The target is a ferrous iron transporter FeoA-like domain-containing protein from Bacillota.

Target sequence: MPLSMCQIGSTVILKDFMLSPELINRLYCLGMIKGAFIKVISVEYNGPMTIELLGSKIALGYDIISNIQVVTSKYHS

Starting nanobody (VHH), numbered sequentially along the chain: EVQLLESGGGLVQPGGSLRLSCAASGFTFSDYVMSWVRQAPGKGPEWVSGIQGSSGTPYYAASVKGRFTISRDNSKNTLYLQMNSLRAEDTAVYYCAREAIGFDYSMGSPRGQGTLVTVSS

Co-folded model of the target and the binder:
């Protein structure tokens, strides 16, 4: 499912990107590789989503989070 | 409230150096990936460099790699950009920001007022 549909407080696992090579490379430098755990911290109306990755927070615009595919974490099941 | 204040801009000749500083307050600085973004006259914002909060791992746009060095001092809530081998195309207002990718961050991401860097002979 797209990261844009994830609820605040959820932890999800990065599956894939549907983005330009430049954006993918920038995200990769941040540690956003397939299998990475992403925690959704906040979502602002018409603004970016703040996530936590590798202990650090970043903001991602809607054009980014609508094109990142994630899977739900099975940690709680 | 999030506050970011850039300083250190000025006029410099091609090949010269400048060091920018950014004082941060109103948030837990060490929790956030921080970045520098620049905007040349008549152009849109361009991401320059970012640095991880916990690891301090830096990363750069191709246009500045090898010439610019981003750093942070989490004990002082301060972000830095060392700019060497400056070129005319580096002329821009430089903004300190919490890292944000995609979306026009002039509208939605916290950033400072900017500091002007002019590279001209």
């Amino acid at each position: 499912m797209p990261l844009s549909m994830c609820q605040i407080g959820s932890t999800v696992i990065l599956k894939d990107f549907m983005l330009s090579p430049e954006l993918i490379n920038r995200l990769y430098c941040l540690g956003m590789i397939k299998g990475a755990f992403i925690k959704v911290i906040s979502v602002e109306y018409n603004g970016p989503m703040t996530i936590e990755l590798l202990g650090s927070k970043i903001a991602l615009g809607y054009d980014i989070i609508s094109n990142i595919q994630v899977v739900t974490s099975k940690y709680h099941s | 409230e999030v506050q970011l204040l850039e300083s250190g801009g000025g006029l410099v000749q091609p090949g010269g150096s400048l060091r920018l500083s950014c004082a941060a307050s109103g948030f837990t600085f060490s929790d956030y990936v921080m970045s520098w973004v620049r905007q040349a006259p008549g152009k849109g914002p361009e991401w320059v460099s970012g640095i991880q909060g916990s690891s301090g791992t830096p990363y750069y746009a191709a246009s500045v790699k090898g010439r610019f060095t981003i750093s942070r001092d989490n004990s002082k809530n301060t972000l830095y950009l060392q700019m060497n081998s400056l070129r005319a195309e580096d002329t821009a207002v430089y903004y300190c920001a919490r890292e944000a990718i995609g979306f026009d961050y002039s509208m939605g991401s916290p950033r400072g007022q900017g500091t002007l860097v002019t590279v001209s002979s």

Every structure and binding effect described here is computed, not measured.

## Trial 1: A100->D

In the binder's CDR3, the backbone of A100 hydrogen-bonds to target R26. What does A100->D do?

The variant comes out behind in the prediction, so the starting sequence remains the working design. No reliable pose emerges, leaving no contacts to explain why.

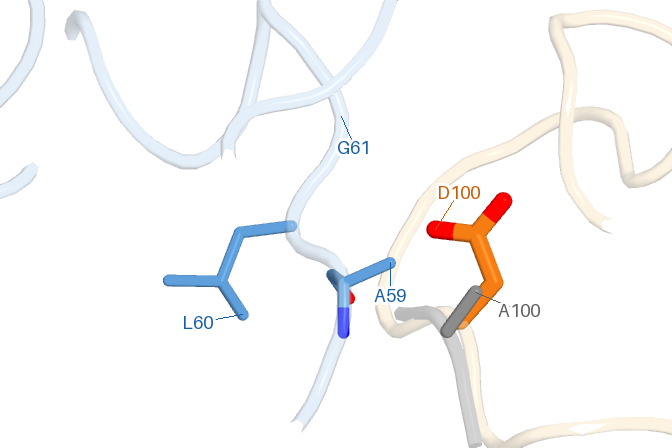
A100->D near target A59, L60 and G61, with the old side chain gray, the new one orange and target residues blue. Each close-up shows one of several predicted models, with close polar atoms joined by dashes; the description keeps to bonds found in a majority of the models.

## Trial 2: G53->Y

Binder G53, in CDR2, makes a backbone hydrogen bond to target S56. How does G53->Y fare?

The predicted effect is negative, and glycine stays. The variant cannot be placed with confidence; perhaps a ring crowds or reshapes the loop.

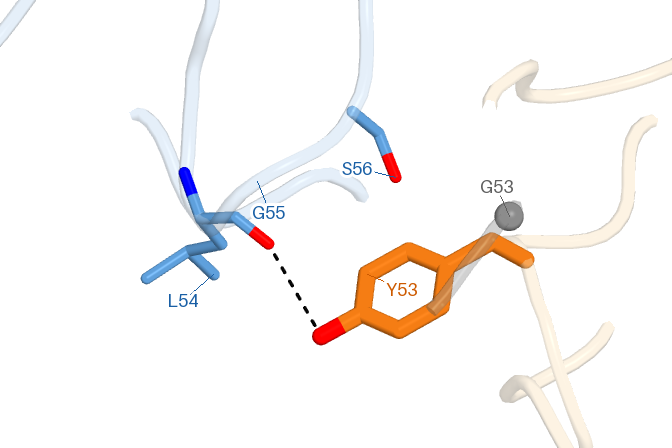
G53->Y beside target L54, G55 and S56.

## Trial 3: Q52->H

Binder Q52, also in CDR2, hydrogen-bonds to target S56 and the backbone of target L30. What follows from Q52->H?

This swap is expected to enhance affinity greatly and enters the working design. Histidine keeps both bonds and also rests against target L54 and S56. Its flat ring probably adds packing while still satisfying the polar partners.

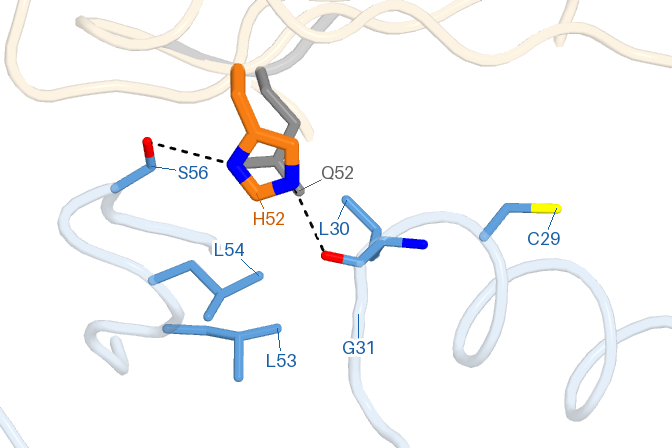
Q52->H among target L30, L54 and S56.

## Trial 4: H52->Q and M107->W

Binder H52 contacts target L30, L54 and S56, while M107 in CDR3 lies against target P48. What if H52->Q accompanies M107->W?

The pair comes out far behind in the prediction and is dropped. Glutamine only grazes target L30, and tryptophan meets target G61. Given trial 3, losing histidine is the likely cause, though tryptophan's share is unresolved.

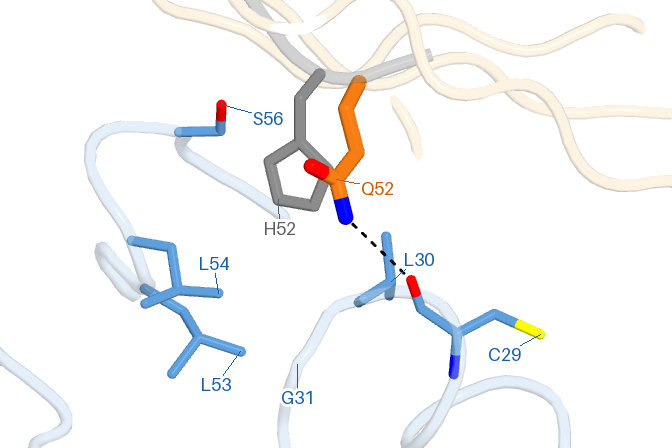
H52->Q with target L30, L54 and S56.

## Trial 5: S54->I and Y59->A

In CDR2, binder S54 brushes target S56, and binder Y59 leans on target C29 and L30. How do S54->I and Y59->A fare together?

Their predicted effect is positive, and both are carried forward. Each new residue keeps its predecessor's partners. Target L30 trades contact with binder V33 for binder E99, while binder F103 gains target P48 and A59 but loses a backbone hydrogen bond to target D63. The interface may settle more favorably, but neither swap can be credited alone.

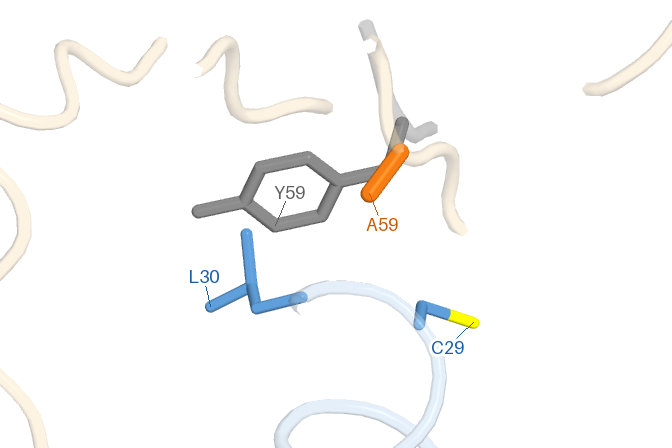
Y59->A beside target C29 and L30.

## Trial 6: V33->I and M107->W

Binder V33, in CDR1, touches target S56 and I58 and pairs backbones with target K57; binder M107 now has no steady partner. What do V33->I and M107->W change?

The prediction is about level, so neither is kept. Isoleucine repeats valine's contacts, suggesting either branched side chain fits, and tryptophan finds no lasting contact. Binder I101 gains target I58, while binder F103 loses target L60.

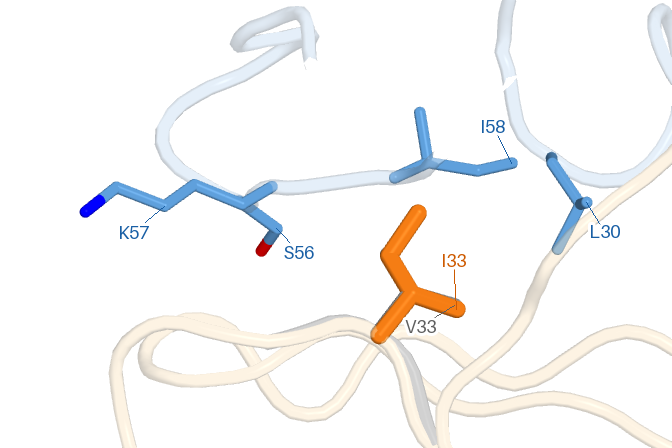
V33->I with target S56, K57 and I58.

## Trial 7: F103->R

In CDR3, binder F103 sits against target P48, A59, L60 and G61. What happens with F103->R?

It comes out ahead in the prediction and joins the working design. Arginine lies against target D63 and hydrogen-bonds to it through its own backbone, while binder Y105 takes over target P48 and G61. A positive charge plausibly suits the acidic neighbor, with tyrosine covering part of the vacated patch.

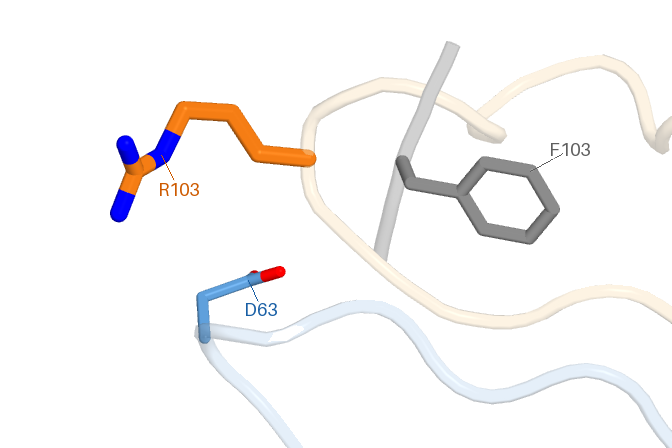
F103->R near target D63, with the old binder laid onto the new pose.

## Trial 8: Y32->S and G53->Q

Binder Y32, in CDR1, rests on target K57, and binder G53 bonds to target S56. What comes of Y32->S with G53->Q?

The pair is expected to reduce affinity sharply and is set aside. With no dependable pose, lost ring packing and lost glycine flexibility are both possible causes.

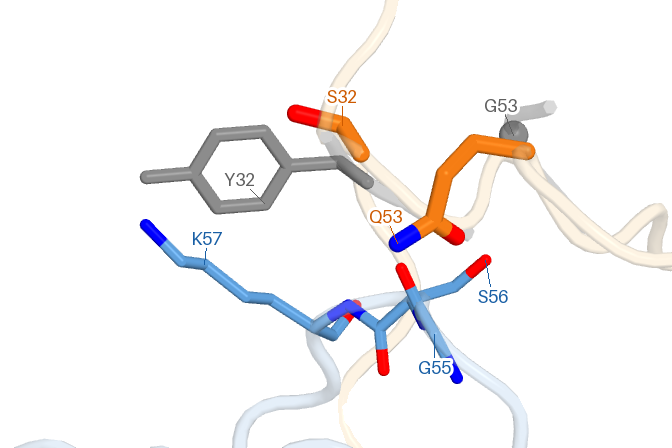
G53->Q and Y32->S near target G55, S56 and K57, with the variant laid onto the earlier pose.

## Trial 9: R103->L

Binder R103 engages target D63. How does R103->L compare?

The predicted effect is negative, so arginine stays. Leucine occupies phenylalanine's former patch of target P48, A59, L60 and G61, and binder Y105 loses its contacts there. A hydrophobic residue here may compete with that tyrosine while giving up target D63.

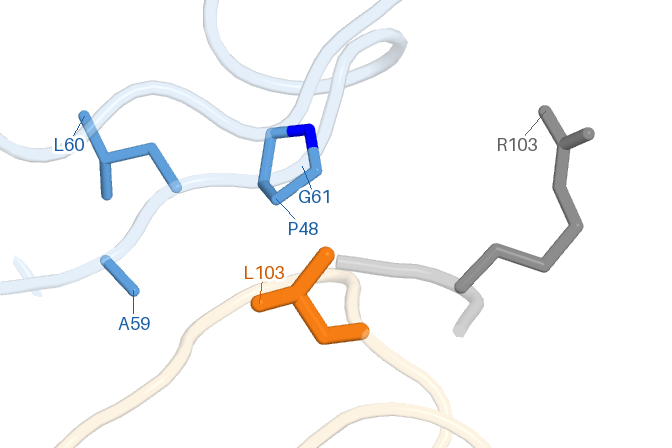
R103->L by target P48, A59, L60 and G61, with the old binder laid onto the new pose.

## Trial 10: E99->V

Binder E99, in CDR3, forms a salt bridge with target R26, touches target L30 and I58, and pairs backbones with target A59. What does E99->V do?

Valine comes out behind in the prediction and is not kept. It retains target I58 and the backbone pairing, but the salt bridge disappears, probably the main cost. Binder A100 also loses its bond to target R26, and binder positions 59 and 99 both lose target L30.

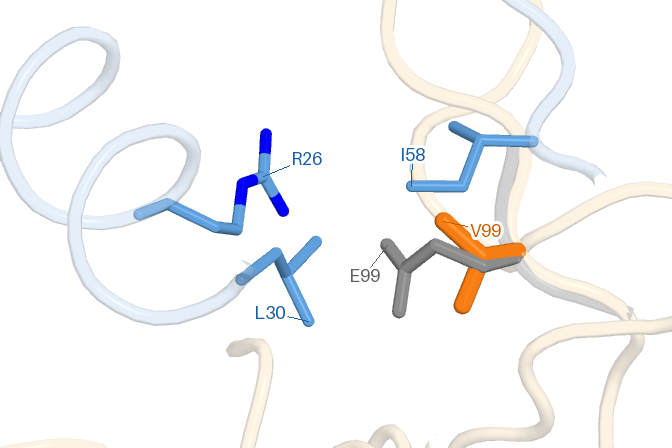
E99->V with target R26, L30 and I58.

## Trial 11: R103->Y

Binder R103 lies against target D63 and bonds to it. What about R103->Y?

This swap is expected to reduce affinity, leaving the working design unchanged. Tyrosine contacts target P48 instead, and binder Y105 loses target P48 and G61. As with leucine, the two binder residues seem to compete for one patch.

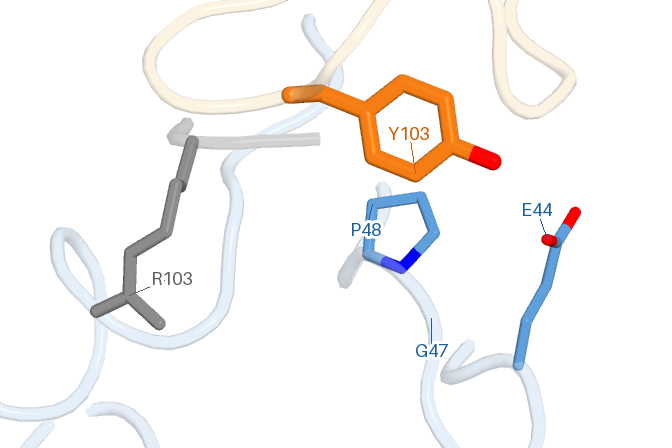
R103->Y near target E44, G47 and P48, with the old binder laid onto the new pose.

## Trial 12: G53->A and E99->R

Binder G53 bonds to target S56, while binder E99 contacts target R26, L30, I58 and A59. How do G53->A and E99->R fare?

The predicted effect is strongly negative, and both are dropped. The binder takes a different pose: alanine skims target N46, while arginine bonds to the backbone of target S4 and touches target C6, Q7 and V43. Repulsion from target R26 could contribute, but so could losing glycine.

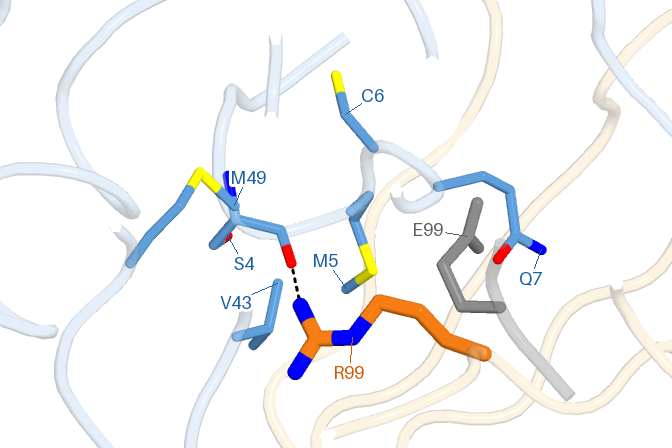
E99->R near target S4, C6, Q7 and V43, with the old binder laid onto the new pose.

## Trial 13: H52->Q

Binder H52 hydrogen-bonds to target L30 and S56 and nestles against target L54 and S56. What does H52->Q do alone?

It comes out far behind in the prediction, so histidine stays. Glutamine keeps both bonds and touches target L54, but packing against target S56 disappears, as does binder A100's bond to target R26. The ring's fit probably matters, although these modest changes only partly explain so large an effect.

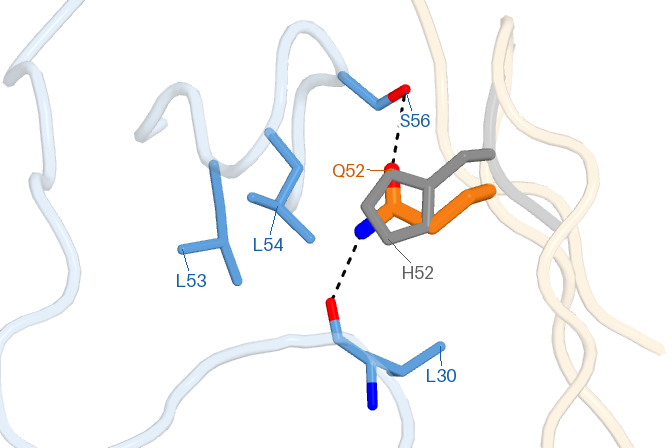
H52->Q beside target L30, L53, L54 and S56.

## Trial 14: G53->R

Binder G53 meets target S56 through its backbone. What follows from G53->R?

The swap is expected to reduce affinity greatly and is discarded. Arginine keeps the bond and adds packing against target G55 and S56, but binder E99 loses target I58, and binder A100 its bond to target R26. Accommodating a side chain here may shift the binder at CDR3's expense.

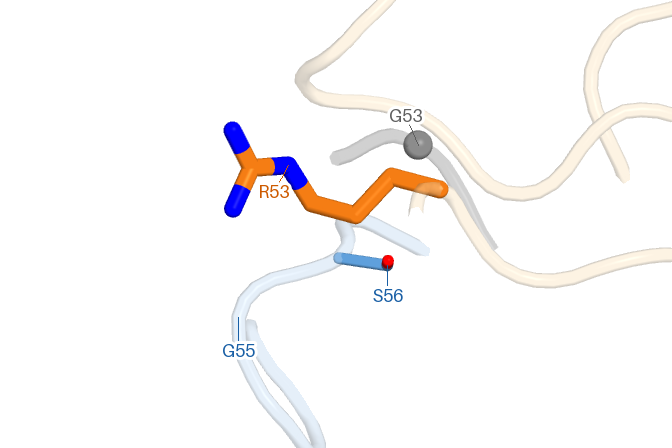
G53->R against target G55 and S56.

## Trial 15: A100->W and R103->Y

The backbones of binder A100 and R103 bond to target R26 and D63, respectively. What if A100->W is combined with R103->Y?

The predicted effect is negative, and neither is kept. Both bonds survive. Tryptophan covers target P48, A59 and G61, while tyrosine reaches target L19, S20, L23, D63 and I64 and bonds to the S20 backbone. Binder I101 and D104 also gain contacts, but binder Y105 loses target P48 and G61. That loss may matter, though the contacts give no clear explanation.

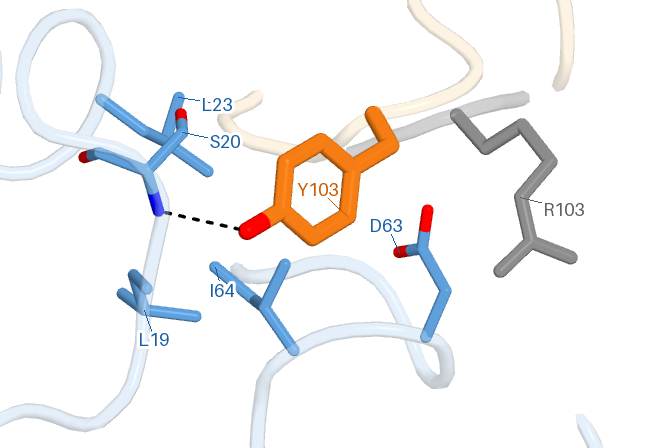
R103->Y among target L19, S20, L23, D63 and I64.

## Trial 16: Y32->F

Binder Y32 lies against target K57. What does removing its hydroxyl with Y32->F do?

Predicted affinity is essentially unchanged, and the working design keeps tyrosine. Phenylalanine makes the same contact, suggesting that the hydroxyl contributes little.

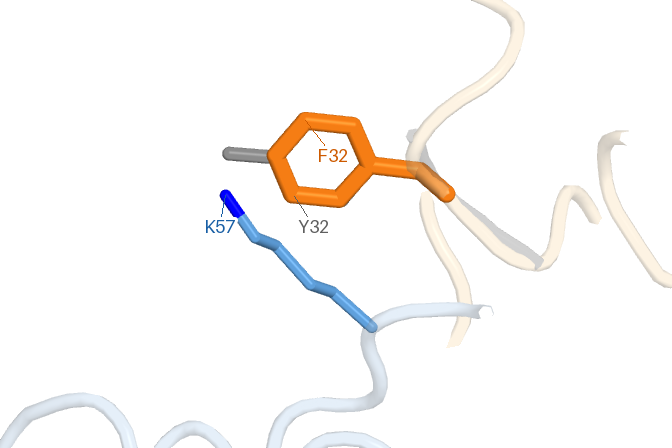
Y32->F beside target K57.

## Trial 17: D31->F

In CDR1, binder D31 holds target K57 through a salt bridge and a bond between backbones. How does D31->F fare?

It comes out far behind in the prediction and is dropped. The backbone bond remains, but the salt bridge is gone, likely the main cost. CDR2 also rearranges: binder H52 trades its hydrogen bonds for one to the backbone of target L53 and packing against target L30, binder I54 gains target G55, and binder A59 loses target L30.

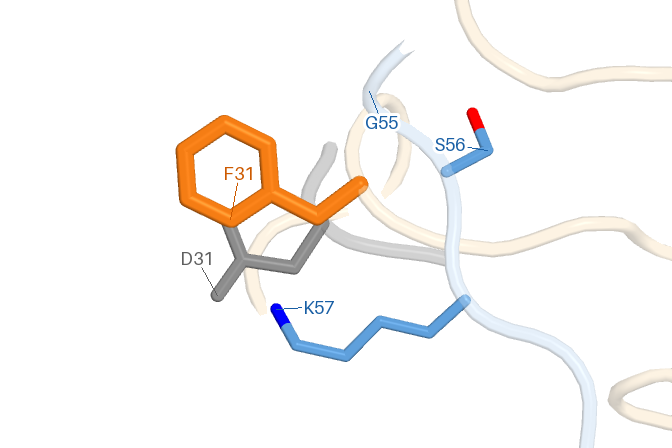
D31->F near target G55, S56 and K57.

## Trial 18: G53->E

Binder G53 offers target S56 a backbone hydrogen bond. What happens with the acidic swap G53->E?

The predicted effect is strongly negative, so glycine remains. No trustworthy pose is available to explain it. Since aromatic, basic and acidic replacements all fall behind, space or backbone shape probably matters more than charge.

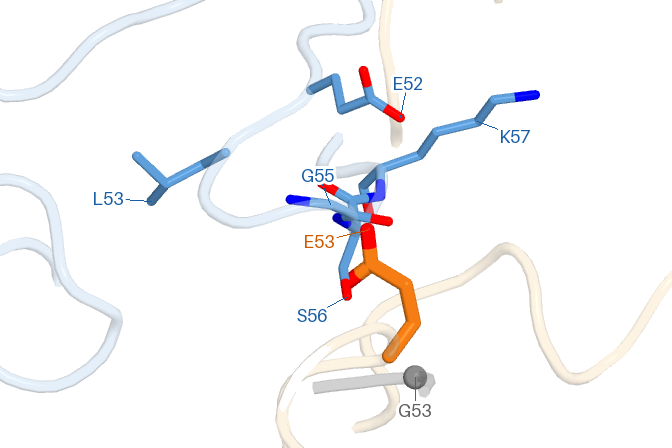
G53->E near target G55, S56 and K57, with the variant laid onto the earlier pose.

## Trial 19: I101->W

Binder I101, in CDR3, sits among target R26, L27, L60 and I64 and pairs backbones with target A59 and G61. What does I101->W bring?

It is expected to reduce affinity, and isoleucine stays. Tryptophan keeps the backbone bonds, loses target R26 and adds target L23, L30, M32 and I58. Binder D31 and A100 gain packing too. The contacts alone do not explain the setback; the bulky ring may strain this hydrophobic pocket.

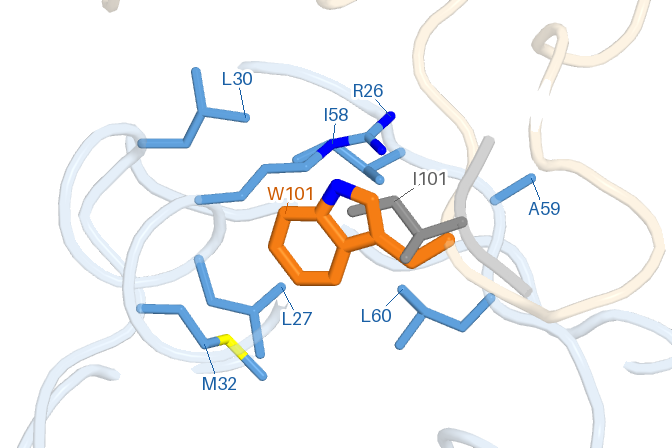
I101->W among target L27, L30, M32, I58 and L60.

## The best design in the series

The top-ranked variant carries Q52->H, S54->I, Y59->A and F103->R. It comes out far ahead of the start in the prediction, with a confidently modelled interface.

Final sequence: EVQLLESGGGLVQPGGSLRLSCAASGFTFSDYVMSWVRQAPGKGPEWVSGIHGISGTPAYAASVKGRFTISRDNSKNTLYLQMNSLRAEDTAVYYCAREAIGRDYSMGSPRGQGTLVTVSS

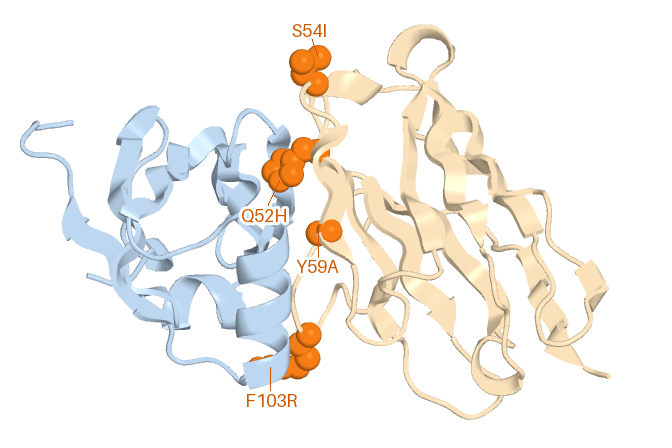
The final complex, with the target pale blue, the binder pale orange and side chains that differ from the start as orange spheres.

## What this target wants

The predictions favor a binder that pairs backbones with the target stretch from K57 to G61, using binder positions 31, 33, 99 and 101. Matching charges support this pairing: acidic binder D31 and E99 meet target K57 and R26. Basic binder R103 sits beside target D63, leaving target P48 and G61 to binder Y105.

Elsewhere on the binder, they favor histidine at 52 for combined hydrogen bonding and packing, glycine at 53, a small alanine at 100 and a medium-sized hydrophobic isoleucine at 101. Either tyrosine or phenylalanine serves at 32, while I54 and A59 are supported only as a pair.

The predictions argue against removing the binder's acids at 31 or 99, and against glutamine at 52, a side chain at 53, aspartate at 100, tryptophan at 101 or a hydrophobic residue at 103. Extra contacts from a bulkier side chain do not by themselves mean higher predicted affinity.